# Gripping a Greasy Sheet with a Charged Rim

How does a small protein hold a surface that is oily in the middle and charged at the edge? The target is a DUF4440 domain-containing protein from Cyanophyceae. Its site joins strands rich in aromatic and aliphatic side chains to a helix bearing both acidic and basic groups. A binder must bury grease without stranding charge. The binder here is an 80-residue minibinder whose helices 2, 3 and 4 and C-terminal loop face the site.

Structures and outcomes alike are computed: whether each substitution helps or harms binding is a prediction that no experiment has tested.

Target sequence: MNVFAEFDGDEELSPNRWGMRYGKIMSQNKNKNIDNAISMKKIIQDLEECIRKAQLSNDVNTLDELISNQLQFVFLDGSVASKSDDLEAHRNKIVIFHSITFTDQIIQTFENLATVTVKAEISGTMNGQSFHGYYRYGRTWAMLNGQWQLIAGNVVQLPESHK

Starting binder: MDLENLSLEEFEELVRRYESDPDVSLSQLVRAIRVAFRVKRSRSPEDQPRYKELIKRLAQRLIEEAGGDPAAVAPKIPFV

Predicted starting complex, target first:
Amino acid sequence: MNVFAEFDGDEELSPNRWGMRYGKIMSQNKNKNIDNAISMKKIIQDLEECIRKAQLSNDVNTLDELISNQLQFVFLDGSVASKSDDLEAHRNKIVIFHSITFTDQIIQTFENLATVTVKAEISGTMNGQSFHGYYRYGRTWAMLNGQWQLIAGNVVQLPESHK
Amino acid sequence: MDLENLSLEEFEELVRRYESDPDVSLSQLVRAIRVAFRVKRSRSPEDQPRYKELIKRLAQRLIEEAGGDPAAVAPKIPFV
């Protein structure tokens, strides 16, 4: 049965009555809203995998598509980096990643936003010198103009003794 | 000081000053690296190798200021 067809003639779209009419729709669309939240978590999981792979391969074109032009990202020194800072770092290849492993990933979804925290075990080279470290990333994704984009984030270093 | 407006020669002098300065900070080194990344791409092709070498020198000093541990400073080079 199509809930919207059943109630189309009697429904009111005002914000105050949207909650009450929304309640009727919600009782029949509750599974759809749950399915949308599960589907959105899957989308965000896929975006997180895309960014992991792009970092590993220095895929500037994919990063350019994923990152908002208005990105604000807070780094370990407290500085705030832009999209251009991130892309230029990849173009210059001063850091090259050999392995990035995500664990303890937490995704929270909202209508047009998602927040992620994730532990990252990273190995690679910096200026030709090998490194291995543990970090926690925070990322905020937003649906902007029909496209999920990274709009904010931060990173902290974790102690080596904490996996 | 606006590092983005420095000539290549002025930027080379800045790097020499930072390398000899026992008090240079991690923030100064990171900022200089980020500026060099942006400036290098907009400069003539014949100057780009010299910027590349300056970036490597700054990155080496950054690792030294972190006690020789690249893991402590690698994420200060932006990676989202």

The starting binder is the first parent. Each round alters the current parent, and a variant replaces it only if it is predicted to bind better.

## 1. Arg34Gly, Ile63Val, Ile77Leu and Phe79Tyr

In the parent, Arg34 on helix 2 hydrogen-bonds to the target's Ser79. Ile63 on helix 3 rests on Met126, and Ile77 on helix 4 meets Val95. Phe79, in the C-terminal loop, sits among the target's Ala89, His90, Val95 and Phe97. Explain how this set of substitutions changes binding to the target.

It erodes predicted binding, by a large margin, so the parent stays. Gly34 touches nothing steadily, Val63 still meets Met126, and Leu77 makes only glancing contacts. Tyr79 keeps its neighbors and adds hydrogen bonds to the backbone of Ala89 and Val95. Losing arginine's long, charged side chain may contribute, but the four changes cannot be separated.

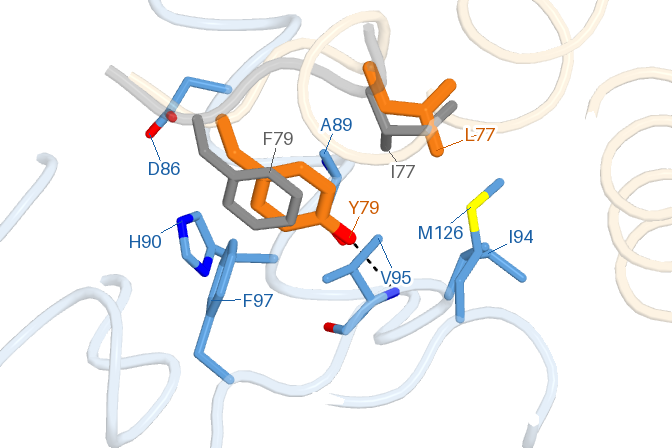
Close-up of Phe79Tyr and Ile77Leu with the target's Asp86, Ala89, His90, Ile94, Val95, Phe97 and Met126; the old side chains are gray, the new ones orange and the target's residues blue. Dashes in these pictures mark polar contacts in a single prediction; the description keeps to bonds found in a majority of the models.

## 2. Pro70Tyr

Pro70, on helix 4, lies against the target's Phe131. If the binder carried Pro70Tyr, would its binding to the target get stronger?

No, the prediction is that it would weaken greatly; the parent is unchanged. Tyr70 does gain contacts, with a hydrogen bond to the target's Gln129 and packing against Gln129 and Phe131. Yet the binder's Gln60 loses its own hydrogen bond to Gln129, and Ala71 loses Phe131. The bulkier ring probably displaces its neighbors.

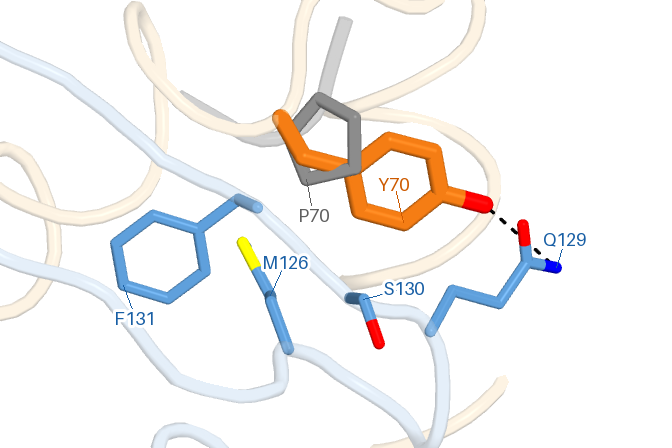
Close-up of Pro70Tyr with the target's Met126, Gln129, Ser130 and Phe131.

## 3. Lys40Ser, Leu62Tyr, Ala71Tyr and Pro75Ile

Lys40 on helix 2 hydrogen-bonds to the target's Asn92, while Leu62 on helix 3 grazes Met126. On helix 4, Ala71 nestles against Phe131 and its backbone hydrogen-bonds to Tyr135; Pro75 meets Leu76 and Tyr135. Is binding impaired by these four substitutions together?

Yes, badly impaired in the prediction, and the parent stands. Ser40 and Tyr62 have no steady partner. Tyr71 shifts to the target's Gly133 and Gln157, giving up both earlier contacts, while Ile75 keeps its own. Tyrosine may be too large for alanine's place, though the round does not isolate it.

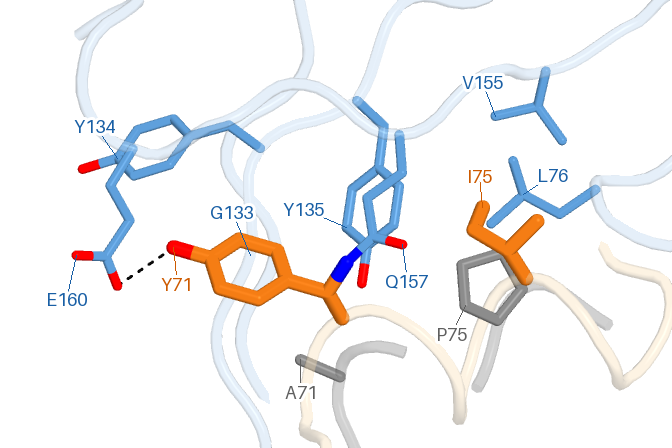
Close-up of Ala71Tyr and Pro75Ile with the target's Leu76, Gly133, Tyr134, Tyr135, Val155, Gln157 and Glu160.

## 4. Ala74Ser

Ala74, on helix 4, sits against the target's Phe131. Gain, loss or no change from Ala74Ser?

No real change is predicted, so the parent is kept. Ser74 still meets Phe131 and also reaches Met126. In the loop, Pro78 loses Phe75, and Phe79 loses His90 and Val95, while Arg34 and Pro70 pick up contacts. Serine is barely larger than alanine, which probably explains the tolerance.

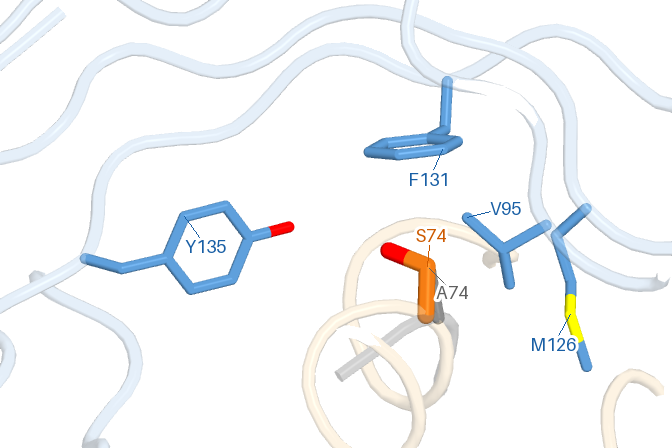
Close-up of Ala74Ser with the target's Val95, Met126, Phe131 and Tyr135.

## 5. Arg34Asp

Here Arg34, with its hydrogen bond to the target's Ser79, is changed alone. Explain how Arg34Asp changes binding to the target.

It erodes predicted binding severely, and the parent remains. The model cannot place the variant reliably, so there are no new contacts to read. The likely problem is charge: the target's Asp77 and Asp85 lie nearby, and aspartate would repel them where arginine could attract.

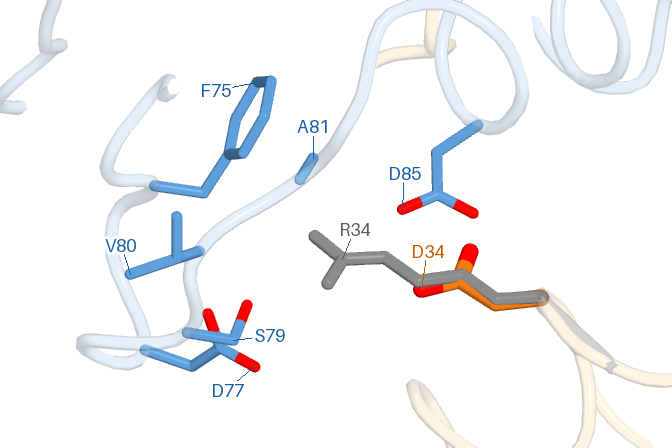
Close-up of Arg34Asp, laid onto the earlier design's pose, with the target's Phe75, Asp77, Ser79, Val80, Ala81 and Asp85.

## 6. Lys52Gln

Lys52, on helix 3, has no steady contact with the target. If the binder carried Lys52Gln, would its binding to the target get stronger?

Yes, it is predicted to get stronger, and Lys52Gln joins the parent. Gln52 hydrogen-bonds to the target's Asn92, a sensible match of two neutral polar side chains. However, Lys40 gives up its hydrogen bond to the same residue, so the contacts explain the gain only in part.

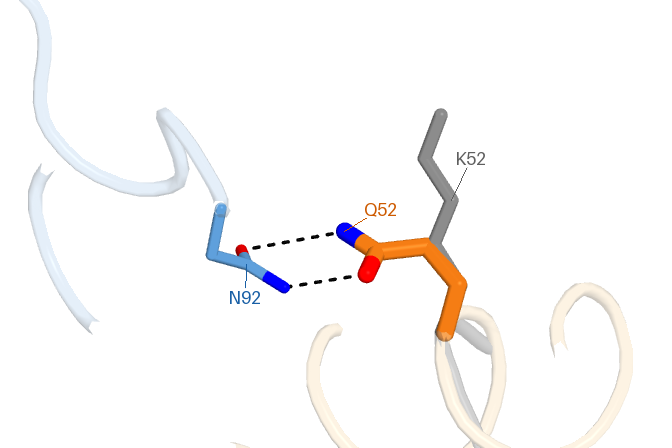
Close-up of Lys52Gln with the target's Asn92.

## 7. Gln52Pro

The new Gln52 holds the target's Asn92 by a hydrogen bond. Is binding impaired by Gln52Pro?

Yes, and heavily, according to the prediction; the parent keeps Gln52. Pro52 touches nothing steadily. Lys40 regains Asn92, but Arg41 loses its packing against Glu88 and Arg91. Proline fits poorly within a helix, so strain in helix 3 is a plausible cause.

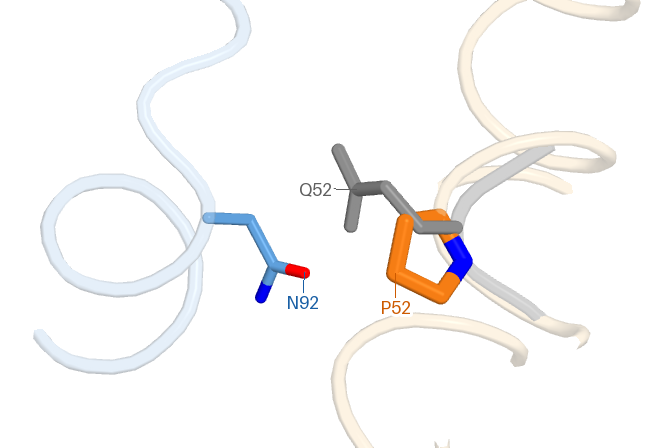
Close-up of Gln52Pro with the target's Asn92.

## 8. Arg41Trp, Ile55Thr, Ala71Ile and Ile77Met

Arg41, on helix 2, forms a salt bridge with the target's Glu88, despite the like charge of Arg91 close by. Ile55 on helix 3 rests on Ile94. On helix 4, Ala71 has Phe131 and its backbone bond to Tyr135, and Ile77 meets Ile94 and Met126. Gain, loss or no change from this set?

A large loss is predicted, and the parent stays. No reliable placement emerges, so the contacts cannot say why. Tryptophan cannot replace arginine's charge opposite Glu88, but any of the four could be responsible.

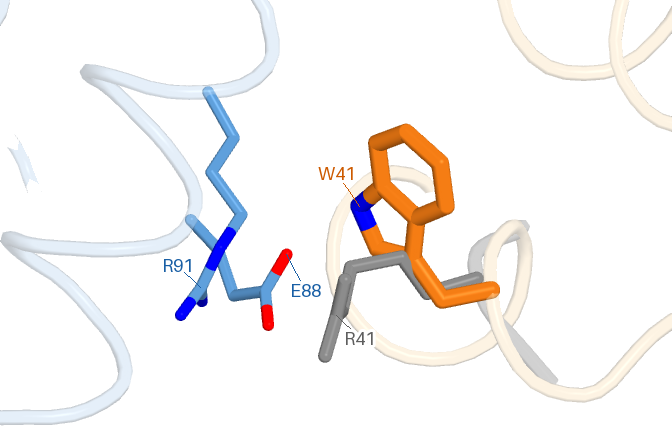
Close-up of Arg41Trp, laid onto the earlier design's pose, with the target's Glu88 and Arg91.

## 9. Ile63Val

Ile63, on helix 3, presses on the target's Met126. Explain how Ile63Val, now alone, changes binding to the target.

It erodes predicted binding, clearly though not drastically; isoleucine stays in the parent. Val63 still meets Met126, but Pro70 loses Phe131. Valine is slightly smaller, so it probably fills the greasy contact less well.

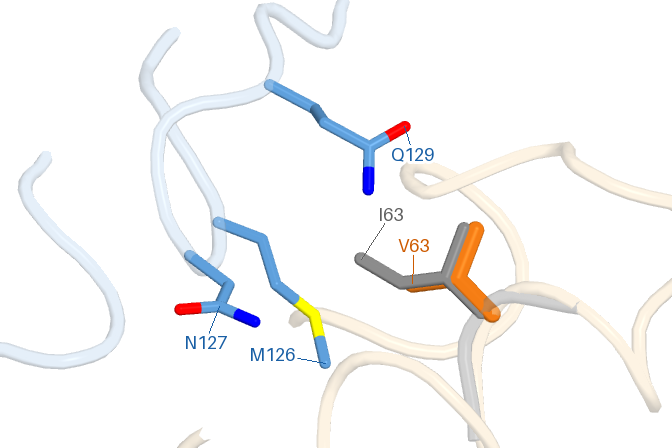
Close-up of Ile63Val with the target's Met126, Asn127 and Gln129.

## 10. Ala59Tyr, Ala74Asp, Lys76Asn and Val80Tyr

Ala59 on helix 3 touches the target's Ile94 and Asn127. On helix 4, Ala74 sits among Val95, Met126 and Phe131, and Lys76 lies along Leu76 and Asp77. Val80, the last residue, fills a pocket of Ile67, Phe73, Asp86 and Leu150, its backbone hydrogen-bonding to Asp86 and Arg139. If the binder carried all four, would its binding to the target get stronger?

No, it is predicted to weaken greatly, leaving the parent as it was. The model finds no dependable placement. A charged aspartate among oily side chains is one likely cost, but the blame cannot be divided.

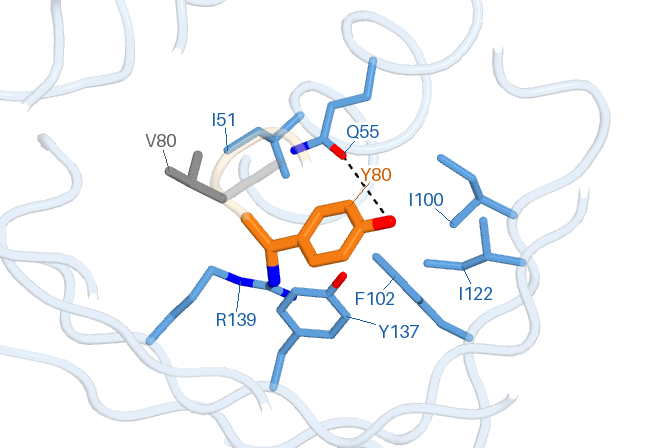
Close-up of Val80Tyr with the target's Ile51, Gln55, Ile100, Phe102, Ile122, Tyr137 and Arg139.

## 11. Ala59Gln

Ala59 again starts against the target's Ile94 and Asn127. Is binding impaired by Ala59Gln?

Yes, severely, in the prediction, and the parent retains alanine. The variant's placement is too uncertain to read. Glutamine is much larger than alanine, so crowding is the likeliest reason.

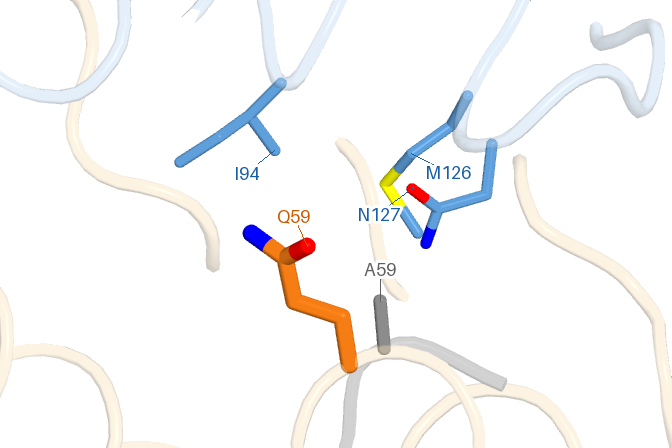
Close-up of Ala59Gln with the target's Ile94, Met126 and Asn127.

## 12. Lys76Arg

Lys76, on helix 4, lies along the target's Leu76 and Asp77. Gain, loss or no change from Lys76Arg?

A gain is predicted, and Lys76Arg joins Lys52Gln in the parent. Arg76 covers the target's Phe75 and Leu76, while the binder's Ser27 gains a hydrogen bond to Asp77. Arg34 loses its bond to Ser79. Arginine keeps the positive charge in a larger side chain, which probably suits this mix of grease and acid.

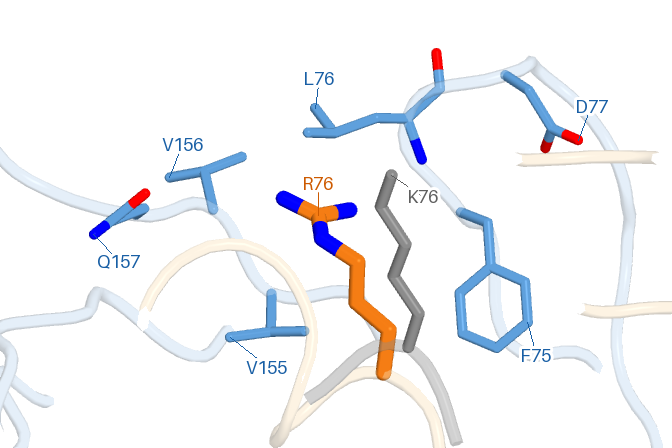
Close-up of Lys76Arg with the target's Phe75, Leu76, Asp77, Val155, Val156 and Gln157.

## 13. Gln28Arg, Phe37Met, Ala72His and Pro78Ala

On helix 2, Gln28 has no steady contact and Phe37 covers the target's Glu88, Ala89, Asn92 and Ile94. Ala72 on helix 4 just brushes Gln157, and Pro78 in the loop meets Ala89, His90, Val95 and Phe97. Explain how the four together change binding to the target.

They boost predicted binding, and all four enter the parent. Arg28 still touches nothing steadily. Met37 gives up only Ile94, and Ala78 keeps Val95 and Phe97. His72 gains a hydrogen bond to Gln157, a polar match that may help, but the gain belongs to the group.

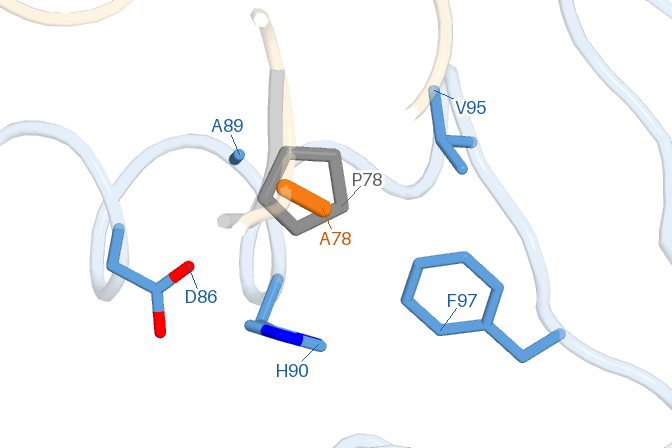
Close-up of Pro78Ala with the target's Asp86, Ala89, His90, Val95 and Phe97.

## 14. Arg41Glu, Pro70Ser, Ala71His and Arg76Met

Arg41 pairs with the target's Glu88. Pro70 now covers Met126, Gln129 and Phe131, and Ala71 keeps Phe131 and its backbone bond to Tyr135. Arg76 touches Phe75 and forms a salt bridge with Asp77. If the binder carried this set, would its binding to the target get stronger?

No, a large weakening is predicted, and the parent holds. Ser70 bonds to the backbone of Ser130, and His71 gains Gln157. But Glu41 now faces Glu88, like against like, and Met76 has no charge to offer Asp77. Those lost attractions probably matter, though their shares are unknown.

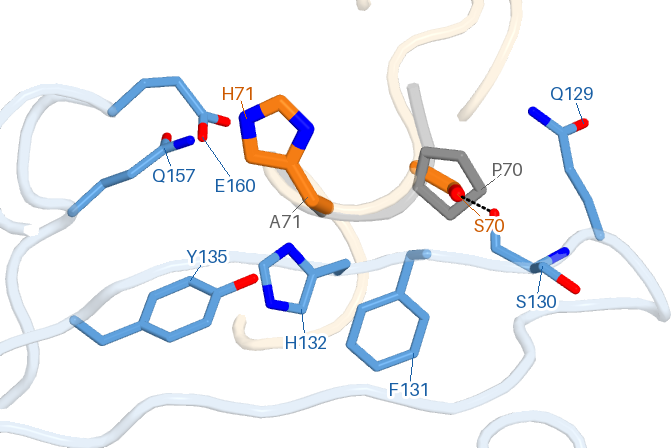
Close-up of Ala71His and Pro70Ser with the target's Gln129, Ser130, Phe131, His132, Tyr135, Gln157 and Glu160.

## 15. Met37Val, Leu62Lys, Pro70Lys and His72Phe

Met37 covers the target's Glu88, Ala89 and Asn92; Leu62 rests on Met126; Pro70 spans Met126, Gln129 and Phe131; His72 bonds to Gln157. Is binding impaired by changing all four?

Yes, greatly, by prediction, and the parent is again unchanged. With no trustworthy placement, the contacts offer no explanation. Putting lysines at two greasy contacts is a likely cost, but not an isolated one.

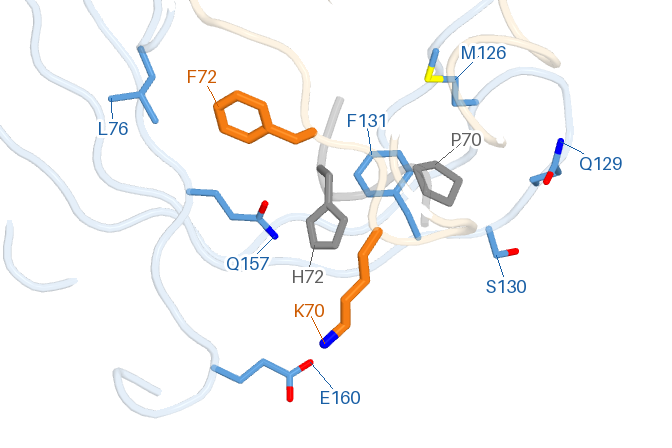
Close-up of Pro70Lys and His72Phe, laid onto the earlier design's pose, with the target's Leu76, Met126, Gln129, Ser130, Phe131, Gln157 and Glu160.

## Which design comes out best?

The parent left by round 13 is the overall best, predicted to bind far better than the starting binder. It carries Gln28Arg, Phe37Met, Lys52Gln, Ala72His, Lys76Arg and Pro78Ala.

Final binder: MDLENLSLEEFEELVRRYESDPDVSLSRLVRAIRVAMRVKRSRSPEDQPRYQELIKRLAQRLIEEAGGDPAHVAPRIAFV

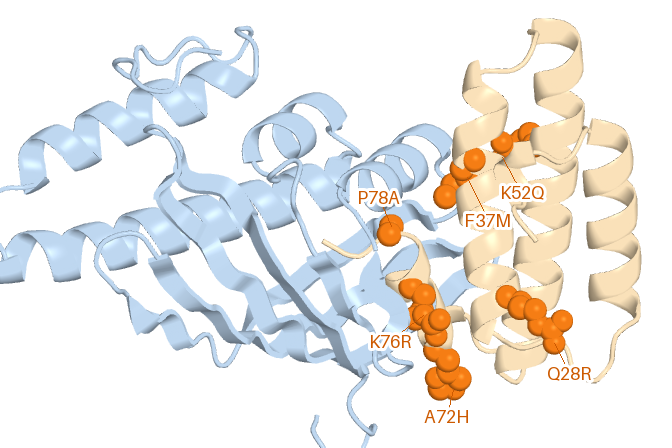
The whole final complex, with the target in pale blue, the binder in pale orange and the side chains that differ from the start as orange spheres.

## What does this target want from a binder?

Over the target's Met126 and Phe131, the predictions favor compact, oily side chains. Ile63 is preferred to valine, and Pro70 to tyrosine; serine and lysine at 70 appear only in losing groups. Ala59 should stay small, since glutamine alone is costly. Position 74 tolerates serine, while aspartate there fell within a losing group. Every set that replaced Ala71 lost, but none tested it alone.

Near the target's acidic residues, the predictions favor positive charge: arginine at 34 rather than aspartate, and arginine at 76 rather than lysine. Arg41 opposite Glu88 looks worth keeping, though it was only changed in company. Beside Asn92, glutamine at 52 is favored over lysine, and proline is to be avoided. His72 and Met37 arrived in a winning group, so their own value remains open.

In short, the predictions favor snug grease at the center, positive charge facing acid at the rim, and no bulk where alanine already fits.